# Fitting an antibody to a nucleotidyltransferase, one swap at a time

The target is a nucleotidyltransferase domain-containing protein from Gammaproteobacteria, possibly just one domain of it, and the binder is an antibody Fv. Every structure and binding effect here is computed, so however plausible they look, none has been measured.

Target sequence: MLRKVFQQYPEIERVKLYGSRAKGTYNERSDIDLVAYGEQINRDIIAAVLLDLDDSDIPYQIDLQNYHDLKNRNLVDHIDRVGIEIFHRSTD

Starting design: VH: EVQLQQSGPELVKPGASVKMSCKASGYSKSDRFSHWVKQKPGQGLEWIGYIDLVVRLIKYNEKFKGKATLTSDKSSSTAYMELSSLASEDSAVYYCARQKGIEFIYYWGQGTLVTVSA VL: NIMMTQSPSSLAVSAGEKVTMSCKSSQSLLIIDDGDNTLAWYQQKPGQSPKLLIYWASTRDSGVPDRFTGSGSGTDFTLTISSVQAEDLAVYYCHQNYSYWTFGGGTKLEIK

Predicted starting complex, target first:
Amino acid sequence: MLRKVFQQYPEIERVKLYGSRAKGTYNERSDIDLVAYGEQINRDIIAAVLLDLDDSDIPYQIDLQNYHDLKNRNLVDHIDRVGIEIFHRSTD
Amino acid sequence: EVQLQQSGPELVKPGASVKMSCKASGYSKSDRFSHWVKQKPGQGLEWIGYIDLVVRLIKYNEKFKGKATLTSDKSSSTAYMELSSLASEDSAVYYCARQKGIEFIYYWGQGTLVTVSA
Amino acid sequence: NIMMTQSPSSLAVSAGEKVTMSCKSSQSLLIIDDGDNTLAWYQQKPGQSPKLLIYWASTRDSGVPDRFTGSGSGTDFTLTISSVQAEDLAVYYCHQNYSYWTFGGGTKLEIK
Repeated sequence: MLRKVFQQYPEIERVKLYGSRAKGTYNERSDIDLVAYGEQINRDIIAAVLLDLDDSDIPYQIDLQNYHDLKNRNLVDHIDRVGIEIFHRSTD
Repeated sequence: EVQLQQSGPELVKPGASVKMSCKASGYSKSDRFSHWVKQKPGQGLEWIGYIDLVVRLIKYNEKFKGKATLTSDKSSSTAYMELSSLASEDSAVYYCARQKGIEFIYYWGQGTLVTVSA
Repeated sequence: NIMMTQSPSSLAVSAGEKVTMSCKSSQSLLIIDDGDNTLAWYQQKPGQSPKLLIYWASTRDSGVPDRFTGSGSGTDFTLTISSVQAEDLAVYYCHQNYSYWTFGGGTKLEIK
């Protein structure tokens, strides 16, 4: 389901899962923390993806960040260390 | 069930512009992407671009940049396409299609015939 | 840009015969680690708008007869009509939405 949403937006090159779900410390009610990669991603792309995810009946709270907008160095280091790639486009 | 009503046929002179509409009516769960497609008589389908009626996303096929301009009116669930600097090659039927989510279920309008006078 | 190539461009068959048509993409339409392909088939009867037949390469849209079967993966896709009927007279288009939209050139099916 998530991958089909991401696939719809060519601007999204990769998506990683991070936070408690990436570290294996989650429970069944934990939020899903996602970060998207792509040079052409803007806030409108993020908004569009979140709107699609709201329509998909996913029972968890989903947070989606644009990697290139992240300012918190500790968060970036966390994502780079423990992030799990859940979506990747094939290259031409 | 969503039903799409496109504006009526247009007969126009070379060099003019035309603006056509695509309005959704009936029950609609989501008024999102409106895609536009060109079909010349006896020929195939050519994607022009899309506009998202909710989020400010607009994408064009590079071939149609400068030719087509997509706009919308969220309150009336209407998408618009304007074609500029019309020439004989722009004579075609133009379809709109609305996408419902990621399941790729599309509702197609009846088409708008544009005839550039020759 | 993803190019879509259909073959043959046209064919004529008798009612009851099996028809197979091909669609090839210039790059893979497979969603990595999902298993679905972003490939659809449309039917356009004379004077009508395109109608969705198949999506995700092999899933029939609601109300589409069982004689229509989509198959293939990656770059090579096939639409098969197991027993052609007179009402199947149309042009058939493949369509990708892996990256924006591209249609194939179409396969015109005529009934003898």

Heavy-chain residues carry the prefix H:, light-chain residues carry L:, and target residues have no prefix. Numbering is sequential along each chain.

The heavy chain starts out lying along the target helix that runs through D44, A48, L51 and D52, and it also reaches Y9 and E11. The light chain covers the N-terminal helix around R3, K4 and Q7, along with P10 and the stretch from H88 to S90. Each mutant is compared with the parent sequence, meaning the best design so far.

## 1. H:R32→S

H:R32, in CDR-H1, rests against L51 and forms a salt bridge with D52. The serine mutant is predicted to be a far worse binder than the parent sequence, and it has no reliable docked position. Arginine offers both a long hydrocarbon stem and a positive tip, and serine probably replaces neither.

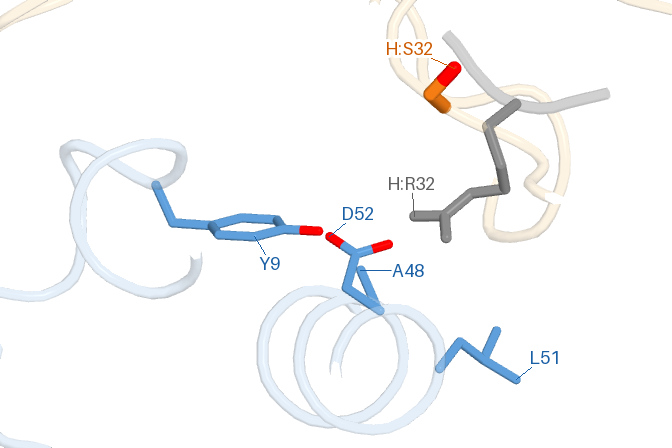
H:R32→S near Y9, A48, L51 and D52, with the old side chain in gray, the new one in orange and target residues in blue. These views use one predicted model apiece and draw its polar contacts as dashes; the text counts only contacts that most of the models share.

## 2. L:S28→N

L:S28, in CDR-L1, only grazes S90. Relative to the parent sequence, L:S28→N is expected to bind far worse, with no convincing placement on the target. Such a faint contact does not explain so large a drop.

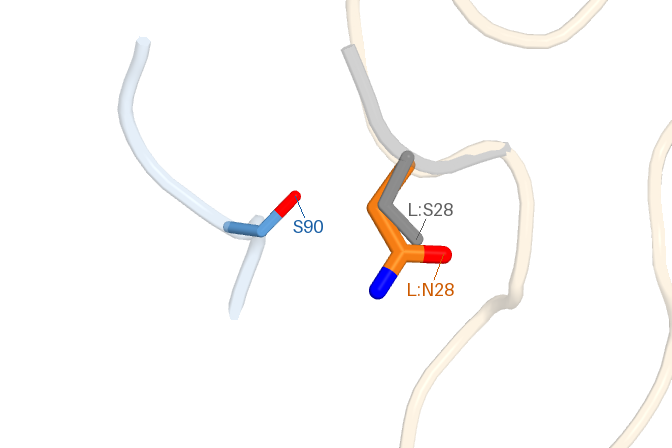
L:S28→N beside S90, with the mutant laid onto the parent's pose.

## 3. L:I31→P

Further along CDR-L1, L:I31 leans on Q7. The proline mutant binds the target far worse in the prediction, and how it would sit is unclear. Proline has less reach than isoleucine and constrains the backbone, either of which could unsettle this loop.

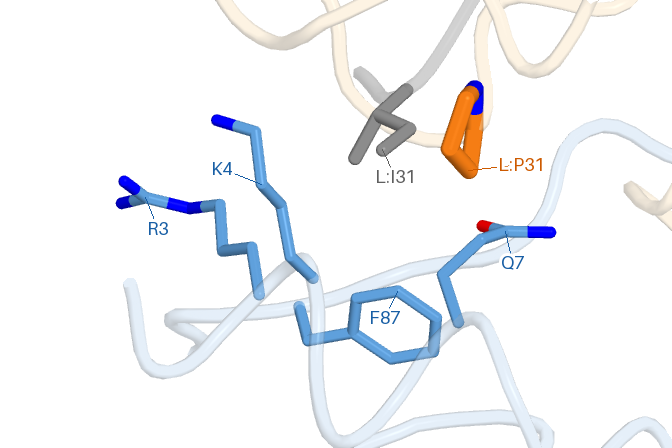
L:I31→P, overlaid on the parent's pose, near R3, K4, Q7 and F87.

## 4. H:Q99→S

H:Q99, in CDR-H3, hydrogen-bonds to Q8. This mutant is predicted to be a worse binder than the parent sequence.

The serine makes no lasting contact, presumably because it is too short. Elsewhere, H:F33 loses Y9, L:I31 loses Q7 and L:I32 loses S90. A new salt bridge from L:D33 to R3 and a backbone hydrogen bond between L:N97 and Q8 apparently fail to compensate.

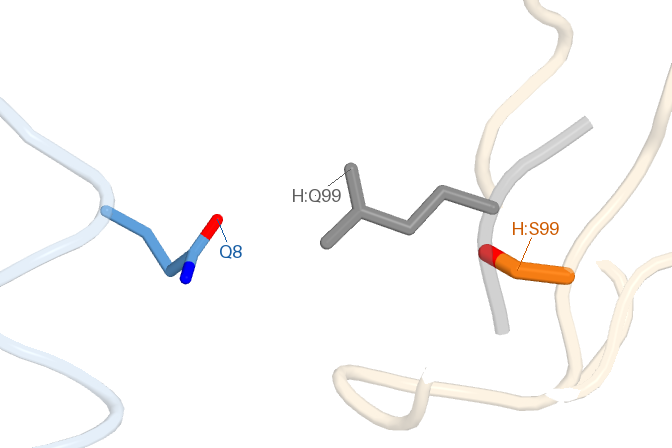
H:Q99→S next to Q8.

## 5. L:Y98→L

L:Y98, in CDR-L3, lies against Q7, makes backbone hydrogen bonds with Q7 and R89, and hydrogen-bonds to the backbone of S90. Relative to the parent sequence, L:Y98→L is modelled as binding far worse, and no dependable complex emerges. Leucine lacks the flat ring and the hydroxyl that likely help tyrosine bridge these two parts of the target.

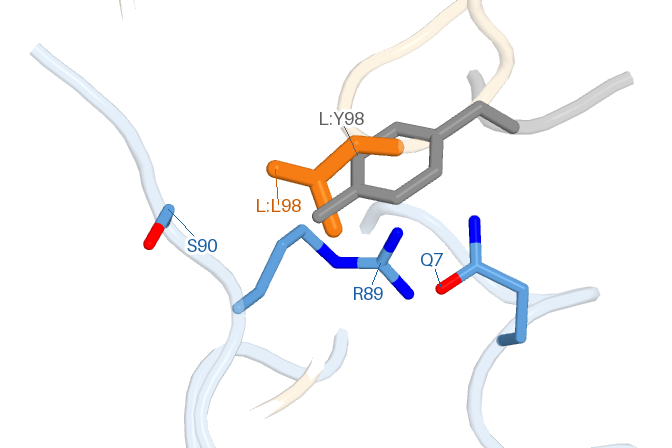
L:Y98→L among Q7, R89 and S90.

## 6. H:L57→P

H:L57, in CDR-H2, nestles against Y9 and I45. The proline mutant is expected to bind the target about equally well, so the parent sequence stays.

Proline keeps I45 and trades Y9 for D44, while H:V55 loses D44 and L:Y100 loses its hydrogen bond to E11. A compact nonpolar side chain seems to be enough here.

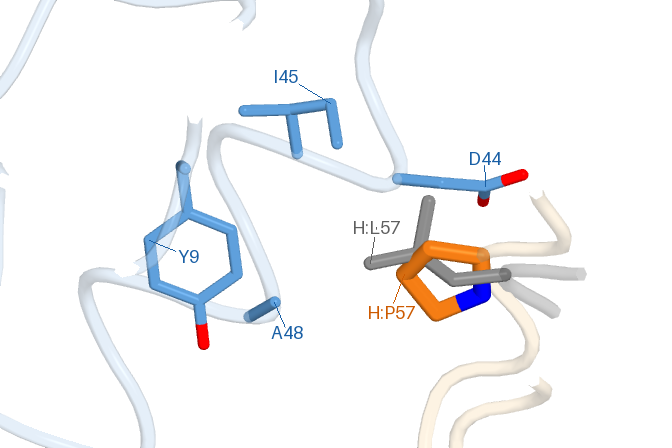
H:L57→P near Y9, D44, I45 and A48.

## 7. H:L57→Y

The same leucine, touching Y9 and I45, now becomes tyrosine. This mutant is a far worse predicted binder than the parent sequence and finds no clear seat on the target. Since leucine and proline both fit, the larger ring may simply need more room than the site offers.

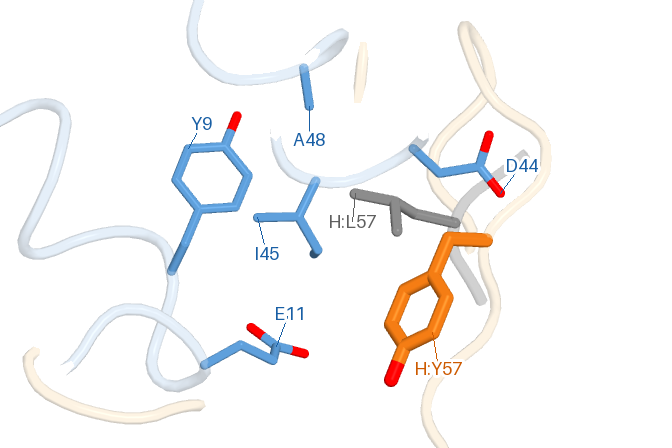
H:L57→Y, laid onto the parent's pose, with Y9, E11, D44, I45 and A48.

## 8. L:I31→V

This swap trims a single carbon from L:I31, the isoleucine against Q7. Relative to the parent sequence, it is predicted to bind far worse, leaving the docking uncertain. Valine lacks proline's backbone constraint but fares as badly, which suggests that isoleucine's full length and shape matter. The contacts alone do not account for the size of the effect.

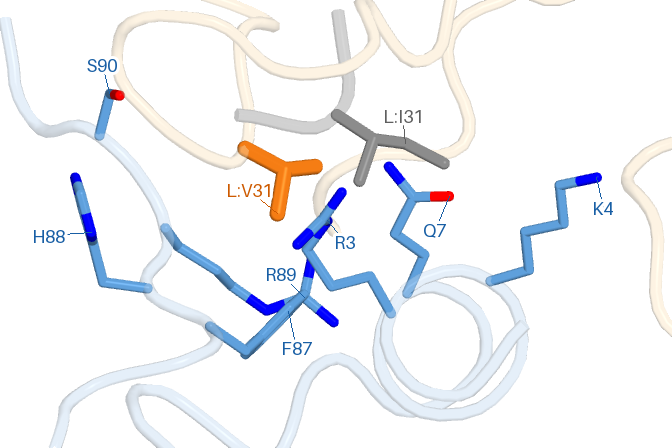
L:I31→V with R3, K4, Q7, F87, H88, R89 and S90.

## 9. L:D33→G

L:D33, in CDR-L1, sits against R3. The glycine mutant binds the target better in the prediction and becomes the parent sequence.

Glycine only brushes R3, and H:V55 loses its contact with D44, so the contacts offer no obvious reason for the gain. The aspartate had no salt bridge to give up in the parent, and glycine's flexibility may let the loop settle more comfortably.

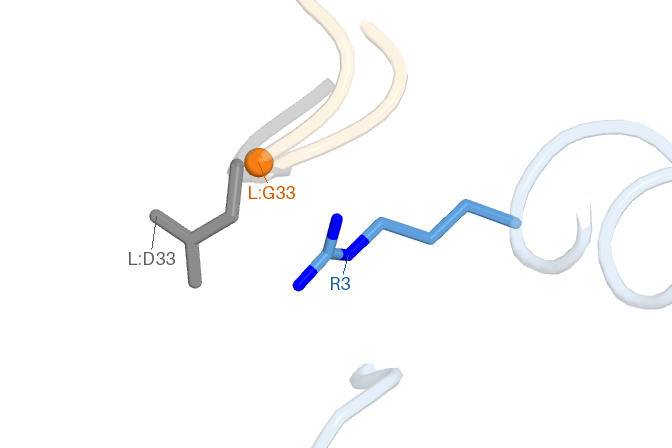
L:D33→G beside R3.

## 10. L:D34→W

The neighboring L:D34 touches R3 and K4 and forms a salt bridge with K4. The tryptophan mutant is expected to be a far worse binder than the parent sequence, with no trustworthy pose. Trading a small acid for a bulky neutral ring probably leaves this positive patch less well matched.

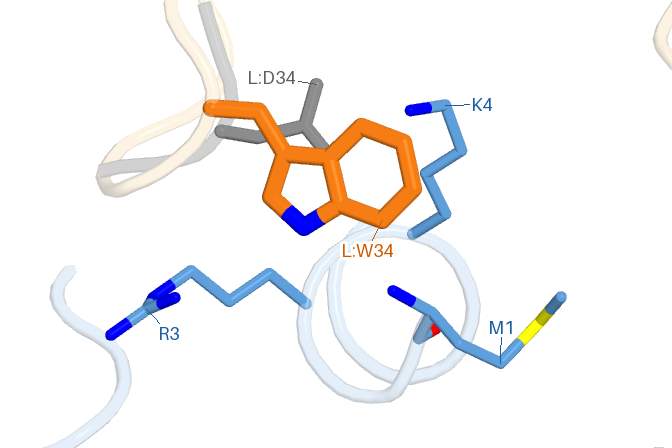
L:D34→W, overlaid on the parent's pose, near M1, R3 and K4.

## 11. L:D34→Y

Tyrosine now replaces the same aspartate, which lies against R3 and pairs with K4. Relative to the parent sequence, L:D34→Y is computed to bind far worse, and its placement is also unresolved. A hydroxyl evidently cannot stand in for a carboxylate, although both aromatic swaps add bulk as they remove charge, so either change could be responsible.

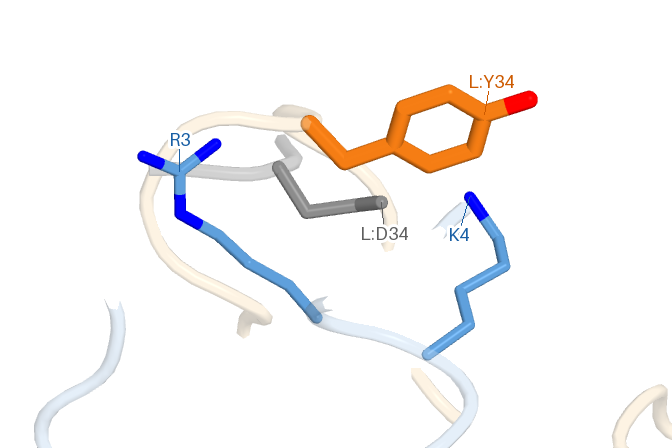
L:D34→Y by R3 and K4, with the mutant laid onto the parent's pose.

## 12. H:I102→E

H:I102, in CDR-H3, touches M1, V5 and D52. The glutamate mutant is predicted to bind the target far worse, and no credible arrangement forms. A carboxylate is likely a poor partner for nonpolar M1 and V5, and D52 would be expected to repel it.

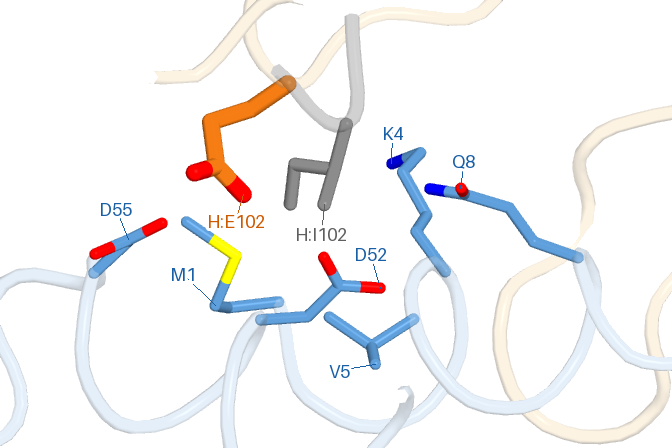
H:I102→E among M1, K4, V5, Q8, D52 and D55.

## 13. H:S30→K

H:S30, in CDR-H1, has no consistent contact with the target. The lysine mutant is a better predicted binder than the parent sequence, so the swap is carried forward alongside L:D33→G.

Lysine reaches D55, plausibly helped by its length and positive charge. The wider interface shifts too: H:V55 regains D44, and H:I102 and L:I31 both meet K4. Meanwhile H:F33 loses Y9, H:I102 loses M1, and the hydrogen bond from L:Y100 to E11 disappears.

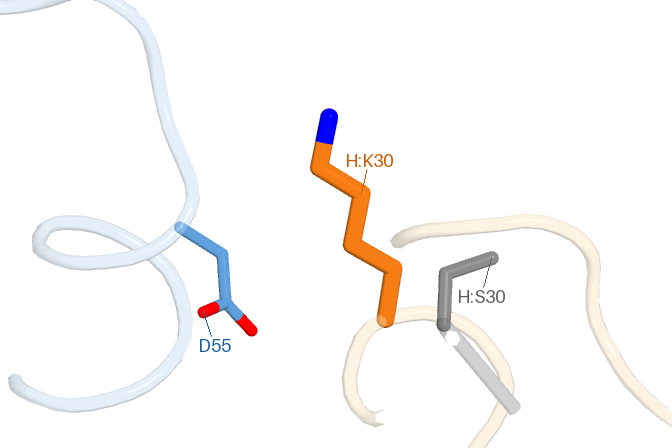
H:S30→K next to D55.

## 14. L:N97→H

L:N97, in CDR-L3, makes no persistent target contact in the current design. Relative to the parent sequence, L:N97→H is expected to bind about the same, and it is not kept.

Histidine finds no steady partner either, which may be why little changes. H:K30 gains a salt bridge with D55 and H:I102 returns to M1, without any clear benefit.

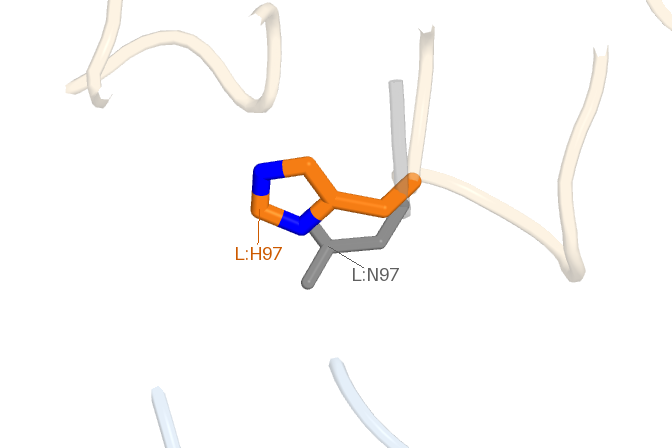
L:N97→H, with no target residue close enough to be drawn.

## 15. H:Q99→R

The glutamine that hydrogen-bonds to Q8 now becomes arginine. This mutant binds the target better in the prediction and takes over as the parent sequence.

Arginine exchanges the Q8 bond for a salt bridge with D52. H:R32 gains a hydrogen bond to Y9, H:F33 recovers Y9, and H:I102 moves off K4 and V5 while regaining M1. Taken with the serine result, this suggests the position rewards a long polar side chain, especially one positive enough to engage the acidic helix.

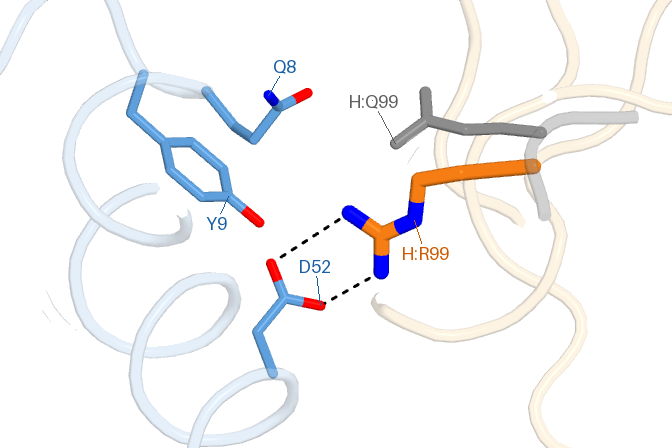
H:Q99→R with Q8, Y9 and D52.

## 16. H:I102→E

This swap returns in a new setting, where H:I102 touches M1, D52, D55 and S56. The mutant is predicted to be a worse binder than the parent sequence, though the drop is smaller than before.

The glutamate ends up close to the like-charged D57, and L:I31 loses K4. In both settings, the likely problem is an acid placed beside an already acidic surface.

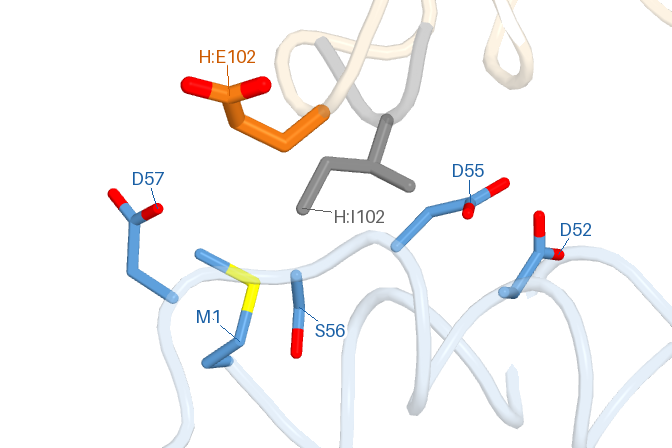
H:I102→E near M1, D52, D55, S56 and D57.

## 17. L:S99→Y

L:S99, in CDR-L3, now makes only glancing contact with P10. Relative to the parent sequence, L:S99→Y is modelled as binding worse.

The tyrosine does settle against P10, but H:R32 loses its hydrogen bond to Y9. The larger ring may nudge the antibody enough to cost more than it adds.

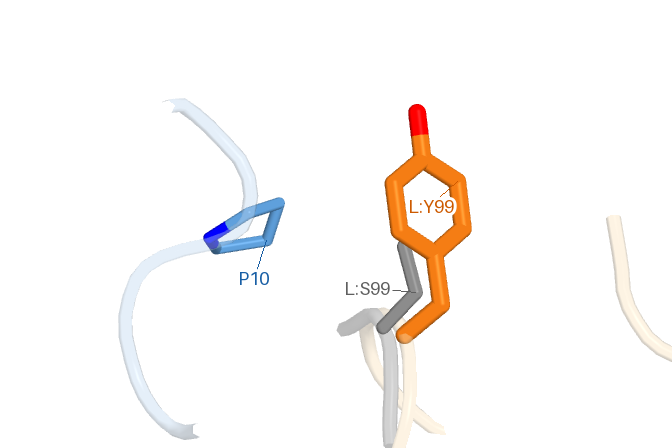
L:S99→Y beside P10.

## What this target wants

The best design carries L:D33→G/H:S30→K/H:Q99→R. It is predicted to bind far better than the starting design, and its interface is modelled with confidence.

Final design: VH: EVQLQQSGPELVKPGASVKMSCKASGYSKKDRFSHWVKQKPGQGLEWIGYIDLVVRLIKYNEKFKGKATLTSDKSSSTAYMELSSLASEDSAVYYCARRKGIEFIYYWGQGTLVTVSA VL: NIMMTQSPSSLAVSAGEKVTMSCKSSQSLLIIGDGDNTLAWYQQKPGQSPKLLIYWASTRDSGVPDRFTGSGSGTDFTLTISSVQAEDLAVYYCHQNYSYWTFGGGTKLEIK

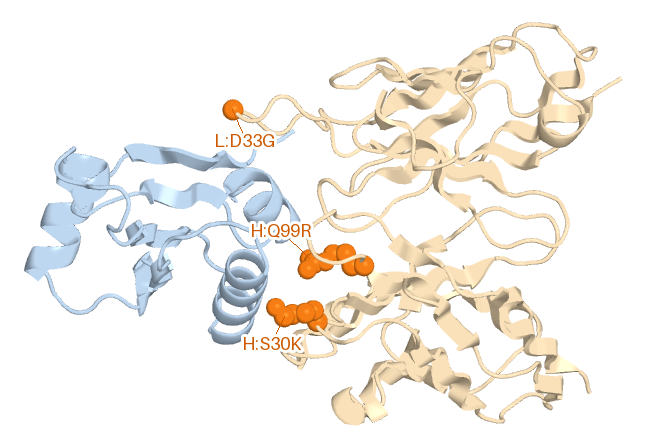
The whole final complex, with the target in pale blue, the binder in pale orange and the side chains that differ from the start as orange spheres.

The predictions favor matching the target's two oppositely charged patches. On the acidic side, they call for long, positive side chains: H:R32 and H:R99 pair with D52, and H:K30 pairs with D55. On the basic side, L:D34 and the untested L:D36 pair with K4, while L:G33 reaches R3 through a backbone hydrogen bond in the final model.

Between those patches, fit matters. The predictions favor isoleucine at L:31 against R3, K4 and Q7, tyrosine at L:98 linking Q7 to R89 and S90, and a modest nonpolar residue at H:57 against I45. H:I102 does better than an acid in its spot by M1 and the aspartates.

They argue against shortening H:R32, H:99 or L:I31, adding negative charge at H:102, and putting aromatic rings at H:57, L:34 or L:99. Even L:S28, at the edge of the interface, looks safest left alone.